Client: Which surface of the Mesorhizobium DUF982 domain-containing protein does this antibody Fv cover?

Target: MNDRMFDNPVFVSEWKSLVQEIACLEDALEFLYEWPKNRRGPIYQTALRACQRAFDSGYPLSAARDAFAGFAKSANILEAVGTPPPWMLAPANHGGVAT

Starting Fv: VH: QVQLVQSGAEVKKPGASVKVSCKAFGYNFTRHRMHWVRQAPGQGLEWVGWIHARFGSTRYAQKFQGRVTMTRDTSISTAYMELSRLRSDDTAVYYCARQLSSKPTALGSWGQGTMVTVSS VL: DIQMTQSPSSVSASVGDRVTIACQASQYIRSFLNWYQQRPGKAPQLLIYAASNLHSGVPSRFSGSGSGTDFTLTINSLQPEDFATYYCQQYLSGRATFGGGTKLEIK

The predicted pose of the binder on its target:
Amino acid sequence: MNDRMFDNPVFVSEWKSLVQEIACLEDALEFLYEWPKNRRGPIYQTALRACQRAFDSGYPLSAARDAFAGFAKSANILEAVGTPPPWMLAPANHGGVAT
Amino acid sequence: QVQLVQSGAEVKKPGASVKVSCKAFGYNFTRHRMHWVRQAPGQGLEWVGWIHARFGSTRYAQKFQGRVTMTRDTSISTAYMELSRLRSDDTAVYYCARQLSSKPTALGSWGQGTMVTVSS
Amino acid sequence: DIQMTQSPSSVSASVGDRVTIACQASQYIRSFLNWYQQRPGKAPQLLIYAASNLHSGVPSRFSGSGSGTDFTLTINSLQPEDFATYYCQQYLSGRATFGGGTKLEIK
């Protein structure tokens, strides 16, 4: 039921596009299938194979997730952590950040 | 252009099952998830789950785990939702809705709805 | 599950008014929030996706704002056809949750 969910989602954003959450294996495969054919280099192929093997067999979901994240990093679409929740901001709206 | 056509209204007794169909037109059926959303009379929208048309994988709201089964037949571009062990509070309109691809997870096209009435 | 709270549950307004509808998530959802319009007897229709982006064909009098947990739908210069119920919906982590809805009645 949830056996294809990543423990840690990958967030991606193509050039000037909206941020996407890649939360499961199906998200990753769909993203990879729609990736432009002329940009499918060796790191892409590794991610695609890892995700396909995880879908078809017992290849680890964590390894497929990491391969996809590696592809996203190499393609310069990997997104960093988003905006901090409001409750983490300093009082009086001064914009201080508590870690 | 995109059109989702659902099966007709159903009347069921408590304990029975119902299977609603949703036939898709005007787009590549396998490139978009299909969601199911229900609405009891006079109530708000309630998400039931989705099915990946390409992969056949499903995700259900916790409330429906063990009672709902979503399937699809890619050869006829049709998604199905089956709800078992029906209760009177399952009386609702059931919508299928197509997720937009590759961008936000938004439900851009909706079927006309299928009324399911559960009464003794 | 992430809970979505809409307020108000209903609002009455006149043609030409500006109406604001609020939606609050029980946890941080970035900008993964959509707005839908449902006219009486009809299926819902997408209005806004990713908090602030108008769906194709939606009039510019509709706008969305917010991020994190607090989101707003605004209708400027209310028209008679805007009589409907409005729903927010989050889509984080492969799941979706709708708010309870806000019924907009035109005076």

Consultant: The heavy chain covers a helical face bearing target Glu26, Asp27, Glu30 and Tyr33, while the light chain lies over target Phe11, Leu18 and Glu21. Numbering is sequential along each chain. All structures and binding outcomes here are computed, not measured.

Client: Call the best design so far the parent. Is heavy-chain Ser57Arg a keep, a cut, or indifferent?

Consultant: Cut; predicted binding worsens sharply. Ser57, in CDR-H2, hydrogen-bonds to target Glu26, whereas the arginine design has no reliable placement. Despite its complementary charge, arginine may be too bulky here.

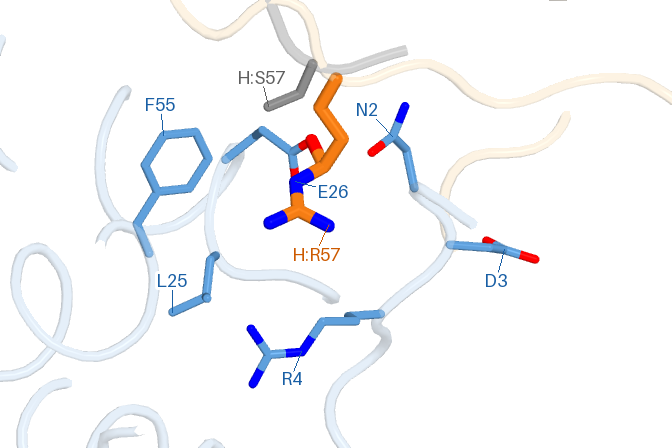
Heavy-chain Ser57Arg near target Arg4, Glu26 and Phe55, with the old side chain gray, the new one orange and target residues blue. Dashes in these pictures mark polar contacts in a single prediction; a bond that most other predictions lack is treated as absent in the text.

Client: Where does heavy-chain Phe55Ser stand relative to the parent?

Consultant: Far behind in predicted binding. This CDR-H2 ring rests against target Glu26, Leu29, Tyr33 and Phe55. With serine no dependable complex emerges, probably because it cannot cover that largely hydrophobic patch.

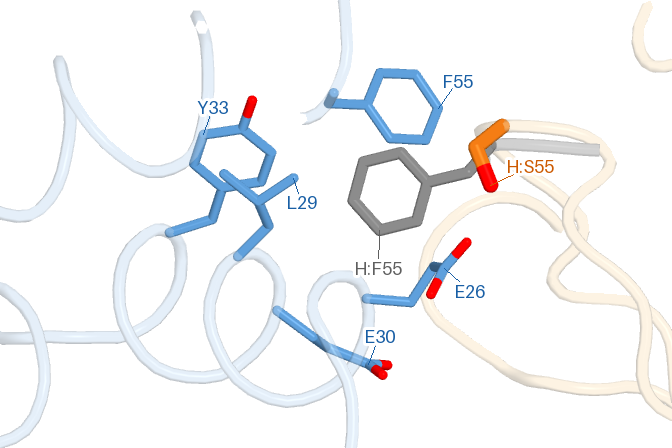
Heavy-chain Phe55Ser, overlaid on the parent's pose, near target Leu29, Tyr33 and Phe55.

Client: Is light-chain Leu92Thr likely to hurt the interaction?

Consultant: No, it is predicted to help, and becomes the parent. In CDR-L3, leucine packs against target Glu21, which threonine only grazes. Heavy-chain Trp50 gains contact with target Glu26, while light-chain Ser93 loses a hydrogen bond to target Glu21. These shifts don't clearly explain the gain.

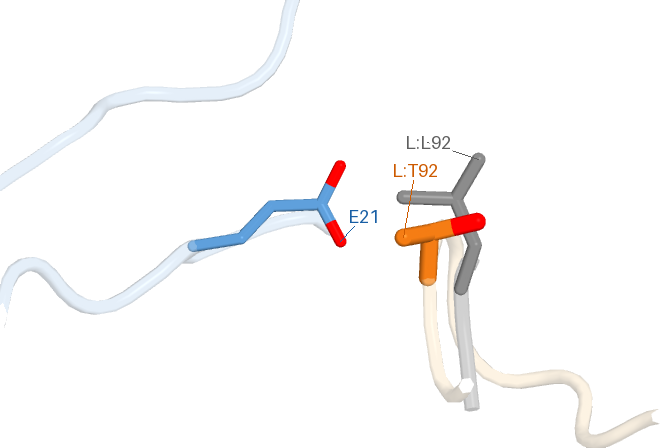
Light-chain Leu92Thr beside target Glu21.

Client: Give me a call on heavy-chain Arg33His.

Consultant: Cut; modelled binding is far worse. In this parent, Arg33 of CDR-H1 forms salt bridges with target Asp27 and Glu30. Histidine, shorter and mostly neutral, presumably cannot replace them, and the design's placement becomes uncertain.

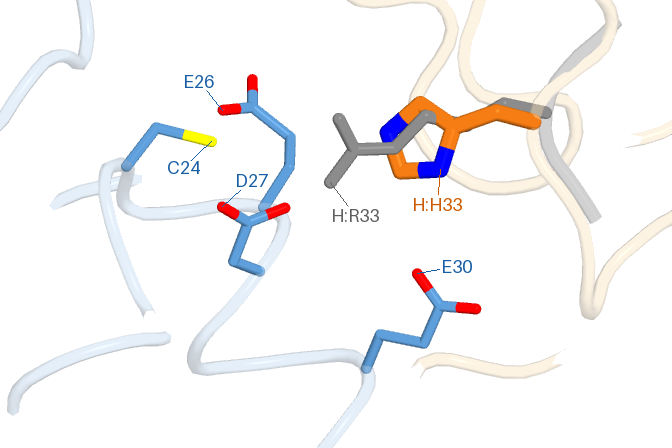
Heavy-chain Arg33His near target Asp27 and Glu30.

Client: How does heavy-chain His52Leu compare with the parent?

Consultant: Ahead in predicted binding, so it carries forward. Both CDR-H2 residues pack against target Glu26 and Glu30. Histidine's hydrogen bond to Glu30 goes, as does heavy-chain Phe55's contact with target Glu26. Packing along the glutamates' carbon stems may matter more than that bond.

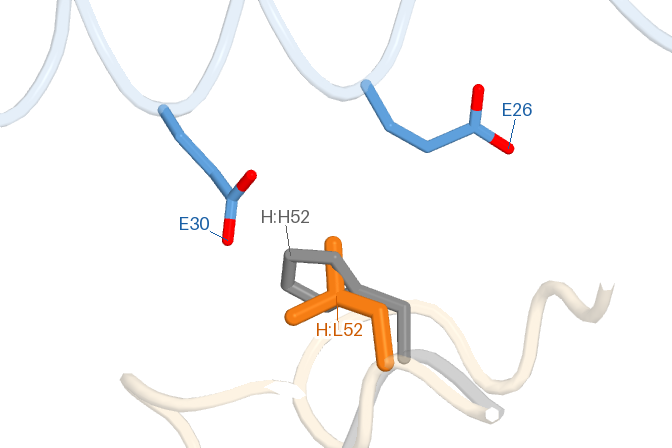
Heavy-chain His52Leu beside target Glu26 and Glu30.

Client: Would heavy-chain Leu52Tyr hurt?

Consultant: No, expected binding stays about the same, and leucine remains. Tyrosine contacts the same two glutamates, and heavy-chain Gln99 gains a hydrogen bond to target Glu30. The site appears to accept a larger ring without rewarding it.

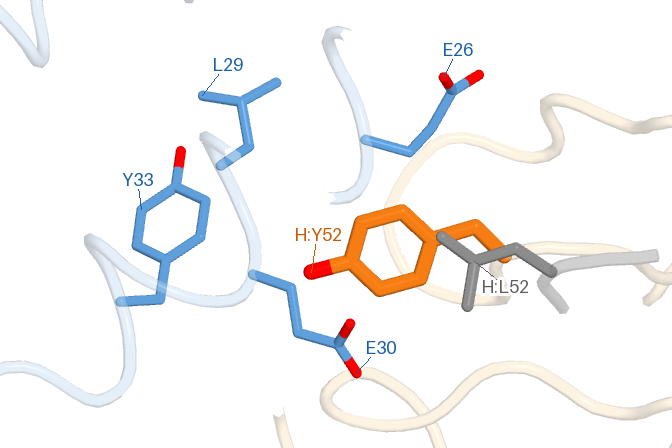
Heavy-chain Leu52Tyr near target Glu26 and Glu30.

Client: Keep or cut heavy-chain Arg54Thr/Ser57Asp with light-chain Tyr49Arg?

Consultant: Cut; computed binding falls steeply, with no trustworthy pose. In the parent, heavy-chain Arg54 lies against target Tyr33, heavy-chain Ser57 hydrogen-bonds to target Glu26, and light-chain framework Tyr49 covers target Leu18. Aspartate could repel Glu26, but no substitution can be blamed individually.

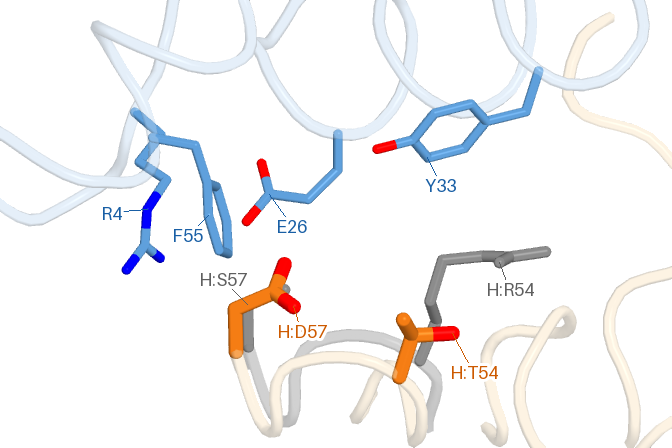
Heavy-chain Arg54Thr/Ser57Asp, overlaid on the parent's pose, near target Glu26 and Tyr33.

Client: Where does light-chain Ser93Arg stand?

Consultant: Ahead, by prediction, making it the parent. This CDR-L3 position keeps its backbone hydrogen bond to target Glu21, while arginine adds packing against target Met5 and a hydrogen bond to the backbone of target Phe6. A longer side chain probably helps by reaching that loop.

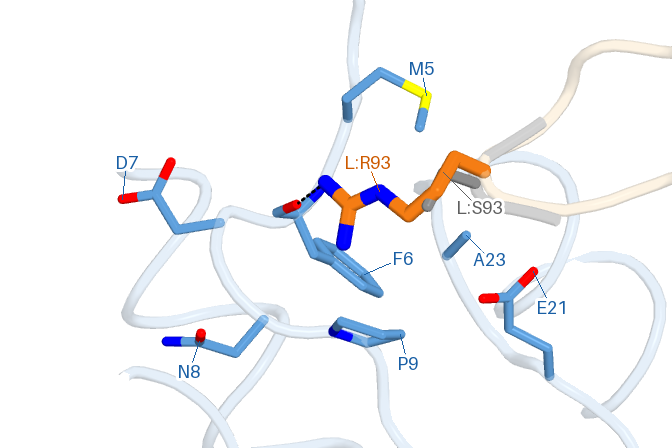
Light-chain Ser93Arg near target Met5, Phe6 and Glu21.

Client: Is light-chain Ala50Phe/Thr92Tyr/Arg93Leu likely to hurt?

Consultant: Yes, the predicted loss is large, so the parent stays. Phe50 in CDR-L2 reaches target Val19 as well as Leu18, and Tyr92 packs against target Phe11 and Glu21. Leu93, however, loses target Met5 and Phe6, and the heavy chain loses contacts with target Arg4 and Phe55. The added rings might shift the Fv, though this design cannot separate the causes.

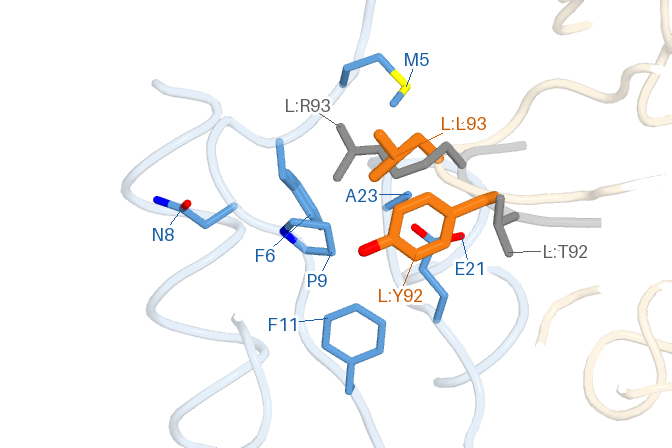
Light-chain Thr92Tyr/Arg93Leu near target Met5, Phe6, Phe11 and Glu21.

Client: What's your call on heavy-chain Arg31Lys/Ser102His/Pro104Ile?

Consultant: Keep; predicted binding improves, and all three enter the parent. In CDR-H1, Lys31 forms a salt bridge with target Glu34, which arginine only brushed. In CDR-H3, His102 replaces a serine lacking steady contact, packing against target Glu30, Phe31 and Glu34 and hydrogen-bonding through its backbone to target Gln20. Ile104 largely gives up proline's contact with target Leu18.

Elsewhere, heavy-chain Lys103 pairs with target Glu14, and heavy-chain Arg59 meets target Cys24. Fuller coverage of the helix plausibly helps, but the credit belongs to the set.

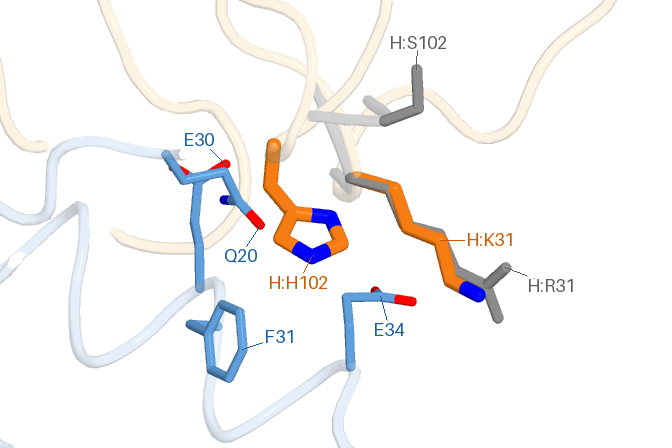
Heavy-chain Arg31Lys/Ser102His near target Gln20, Phe31 and Glu34, with the old binder overlaid on the new pose.

Client: How does light-chain Phe32Met compare?

Consultant: Level in modelled binding, so phenylalanine stays. In CDR-L1, methionine retains target Phe11 and Glu21 but loses Val19, while light-chain Asp70 picks up target Ala92. A flexible hydrophobic side chain seems adequate here.

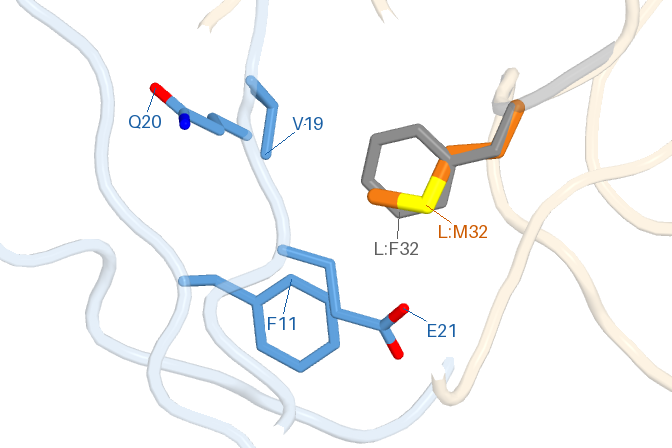
Light-chain Phe32Met near target Phe11, Val19 and Glu21, with the old binder overlaid on the new pose.

Client: Would light-chain Tyr91Arg hurt the interaction?

Consultant: No, it is predicted to stay much the same, and the parent stands. This CDR-L3 tyrosine only skims target Glu21, and arginine makes no lasting contact, so there is apparently little to lose.

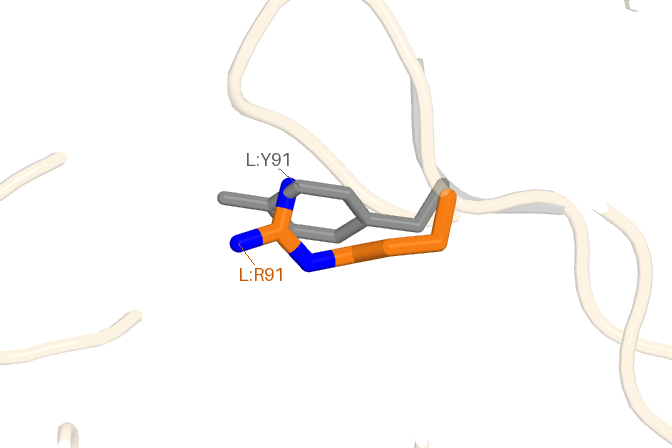
Light-chain Tyr91Arg, with the old binder overlaid on the new pose and no target residue close enough to draw.

Client: Heavy-chain Lys103Gln: keep, cut, or indifferent?

Consultant: Indifferent; computed binding is flat, and lysine remains. Glutamine loses the salt bridge with target Glu14 but still packs against target Gln20. That charge pair probably adds little, as is common when water competes for the charges.

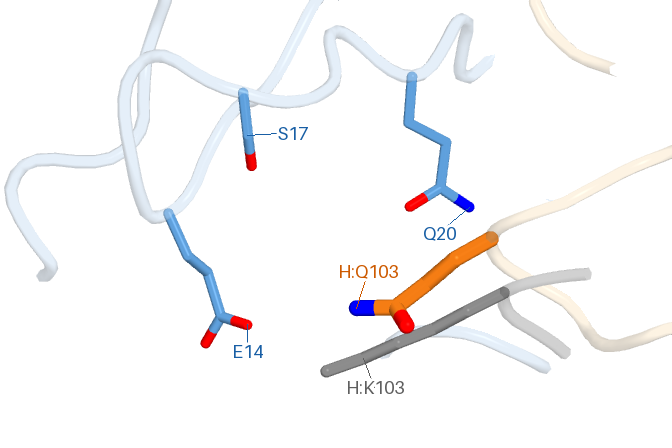
Heavy-chain Lys103Gln near target Glu14 and Gln20.

Client: Where does heavy-chain Leu52Phe/Phe55Tyr with light-chain Asn53Leu stand?

Consultant: Behind the parent in predicted binding, so it is dropped. Heavy-chain Phe52 keeps target Glu30 but loses Glu26, and heavy-chain Tyr55 covers the same patch as before. Light-chain position 53 hardly reaches target Leu18 either way. Heavy-chain Arg59 loses target Cys24 and its salt bridge with Glu26, and light-chain Tyr49 loses target Leu18. These losses may explain the decline, without singling out a substitution.

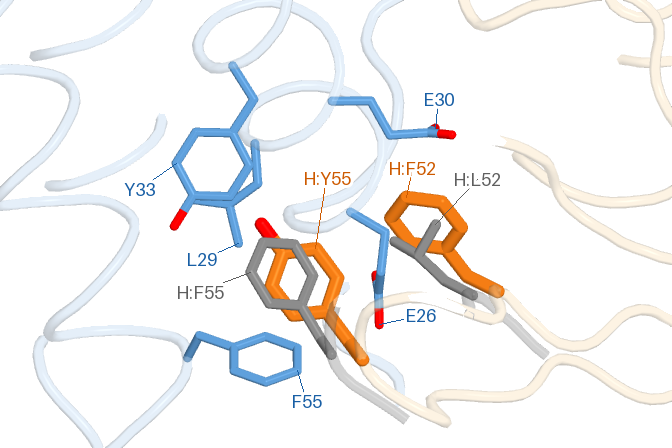
Heavy-chain Leu52Phe/Phe55Tyr near target Glu26, Leu29, Glu30 and Tyr33.

Client: Is light-chain Arg93Leu alone likely to hurt?

Consultant: No, expected binding is about unchanged; arginine stays. Leucine gives up target Met5 and Phe6 but retains this parent's packing against target Pro9 and the backbone hydrogen bond to target Glu21. Charge therefore seems dispensable, which casts suspicion on the two rings in the earlier light-chain triple, although that had a different parent.

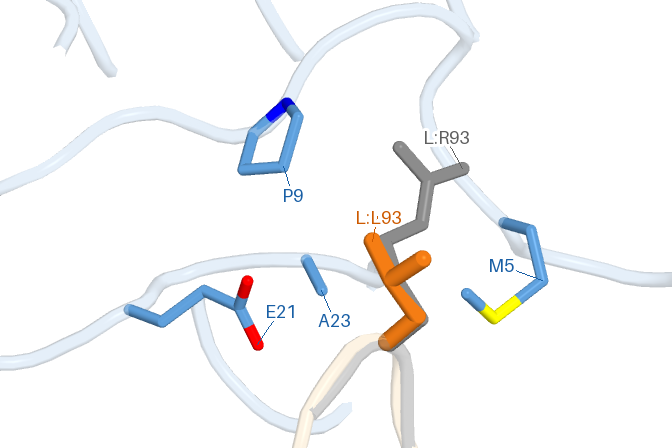
Light-chain Arg93Leu near target Met5, Pro9 and Glu21, with the old binder overlaid on the new pose.

Client: Give me a call on light-chain Arg30Phe.

Consultant: Indifferent; predicted binding is flat, so it isn't adopted. Both CDR-L1 residues lie against target Phe11, and phenylalanine adds target Val81. Heavy-chain Lys31 and Arg33 gain packing, but heavy-chain Ser57 loses its hydrogen bond to target Glu26. The changes may cancel.

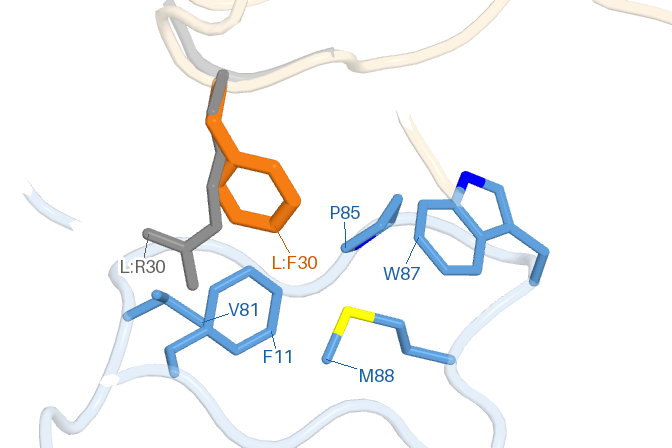
Light-chain Arg30Phe near target Phe11 and Val81.

Client: Where does heavy-chain Lys31Arg stand?

Consultant: Level, by prediction, and lysine stays. Either residue forms the salt bridge with target Glu34, and extra packing by heavy-chain Arg33 and light-chain Tyr28 brings no evident benefit. This reversal suggests the earlier heavy-chain gain came mainly from Ser102His, Pro104Ile or both.

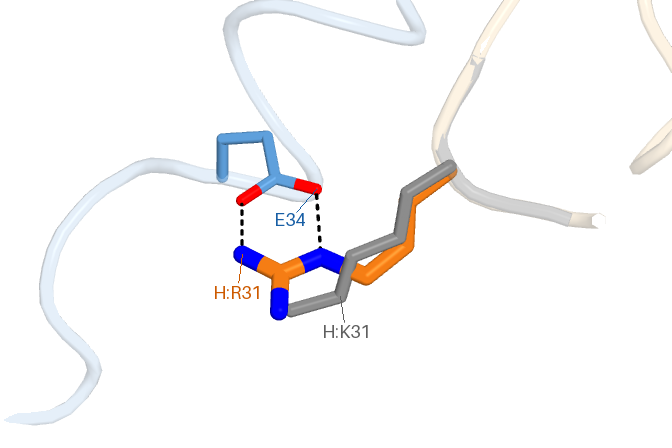
Heavy-chain Lys31Arg beside target Glu34.

Client: Which design is best overall?

Consultant: The one carrying heavy-chain Arg31Lys/His52Leu/Ser102His/Pro104Ile and light-chain Leu92Thr/Ser93Arg. Its predicted binding is far better than the start's, and its interface is confidently modelled.

Final Fv: VH: QVQLVQSGAEVKKPGASVKVSCKAFGYNFTKHRMHWVRQAPGQGLEWVGWILARFGSTRYAQKFQGRVTMTRDTSISTAYMELSRLRSDDTAVYYCARQLSHKITALGSWGQGTMVTVSS VL: DIQMTQSPSSVSASVGDRVTIACQASQYIRSFLNWYQQRPGKAPQLLIYAASNLHSGVPSRFSGSGSGTDFTLTINSLQPEDFATYYCQQYTRGRATFGGGTKLEIK

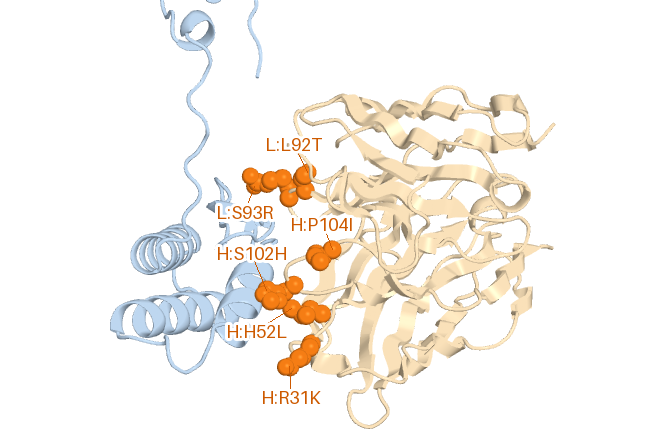
The whole final complex, with the target pale blue, the binder pale orange and side chains that differ from the start as orange spheres.

Client: What does this target want from a binder?

Consultant: On the heavy chain, the predictions favor arginine at 33 for target Asp27 and Glu30, phenylalanine at 55 for the hydrophobic patch, a small serine at 57, and leucine or tyrosine at 52. They also favor His102 with Ile104, and accept lysine or arginine at 31.

On the light chain, they favor threonine over leucine at 92 and a side chain at 93 long enough to reach the target loop around Pro9. Positions 30, 32 and 91 tolerate the alternatives tried.

They argue against heavy-chain histidine at 33, serine at 55 and arginine at 57. Aspartate at heavy-chain 57 and rings at light-chain 50 and 92 are suspect too, though only from combined substitutions.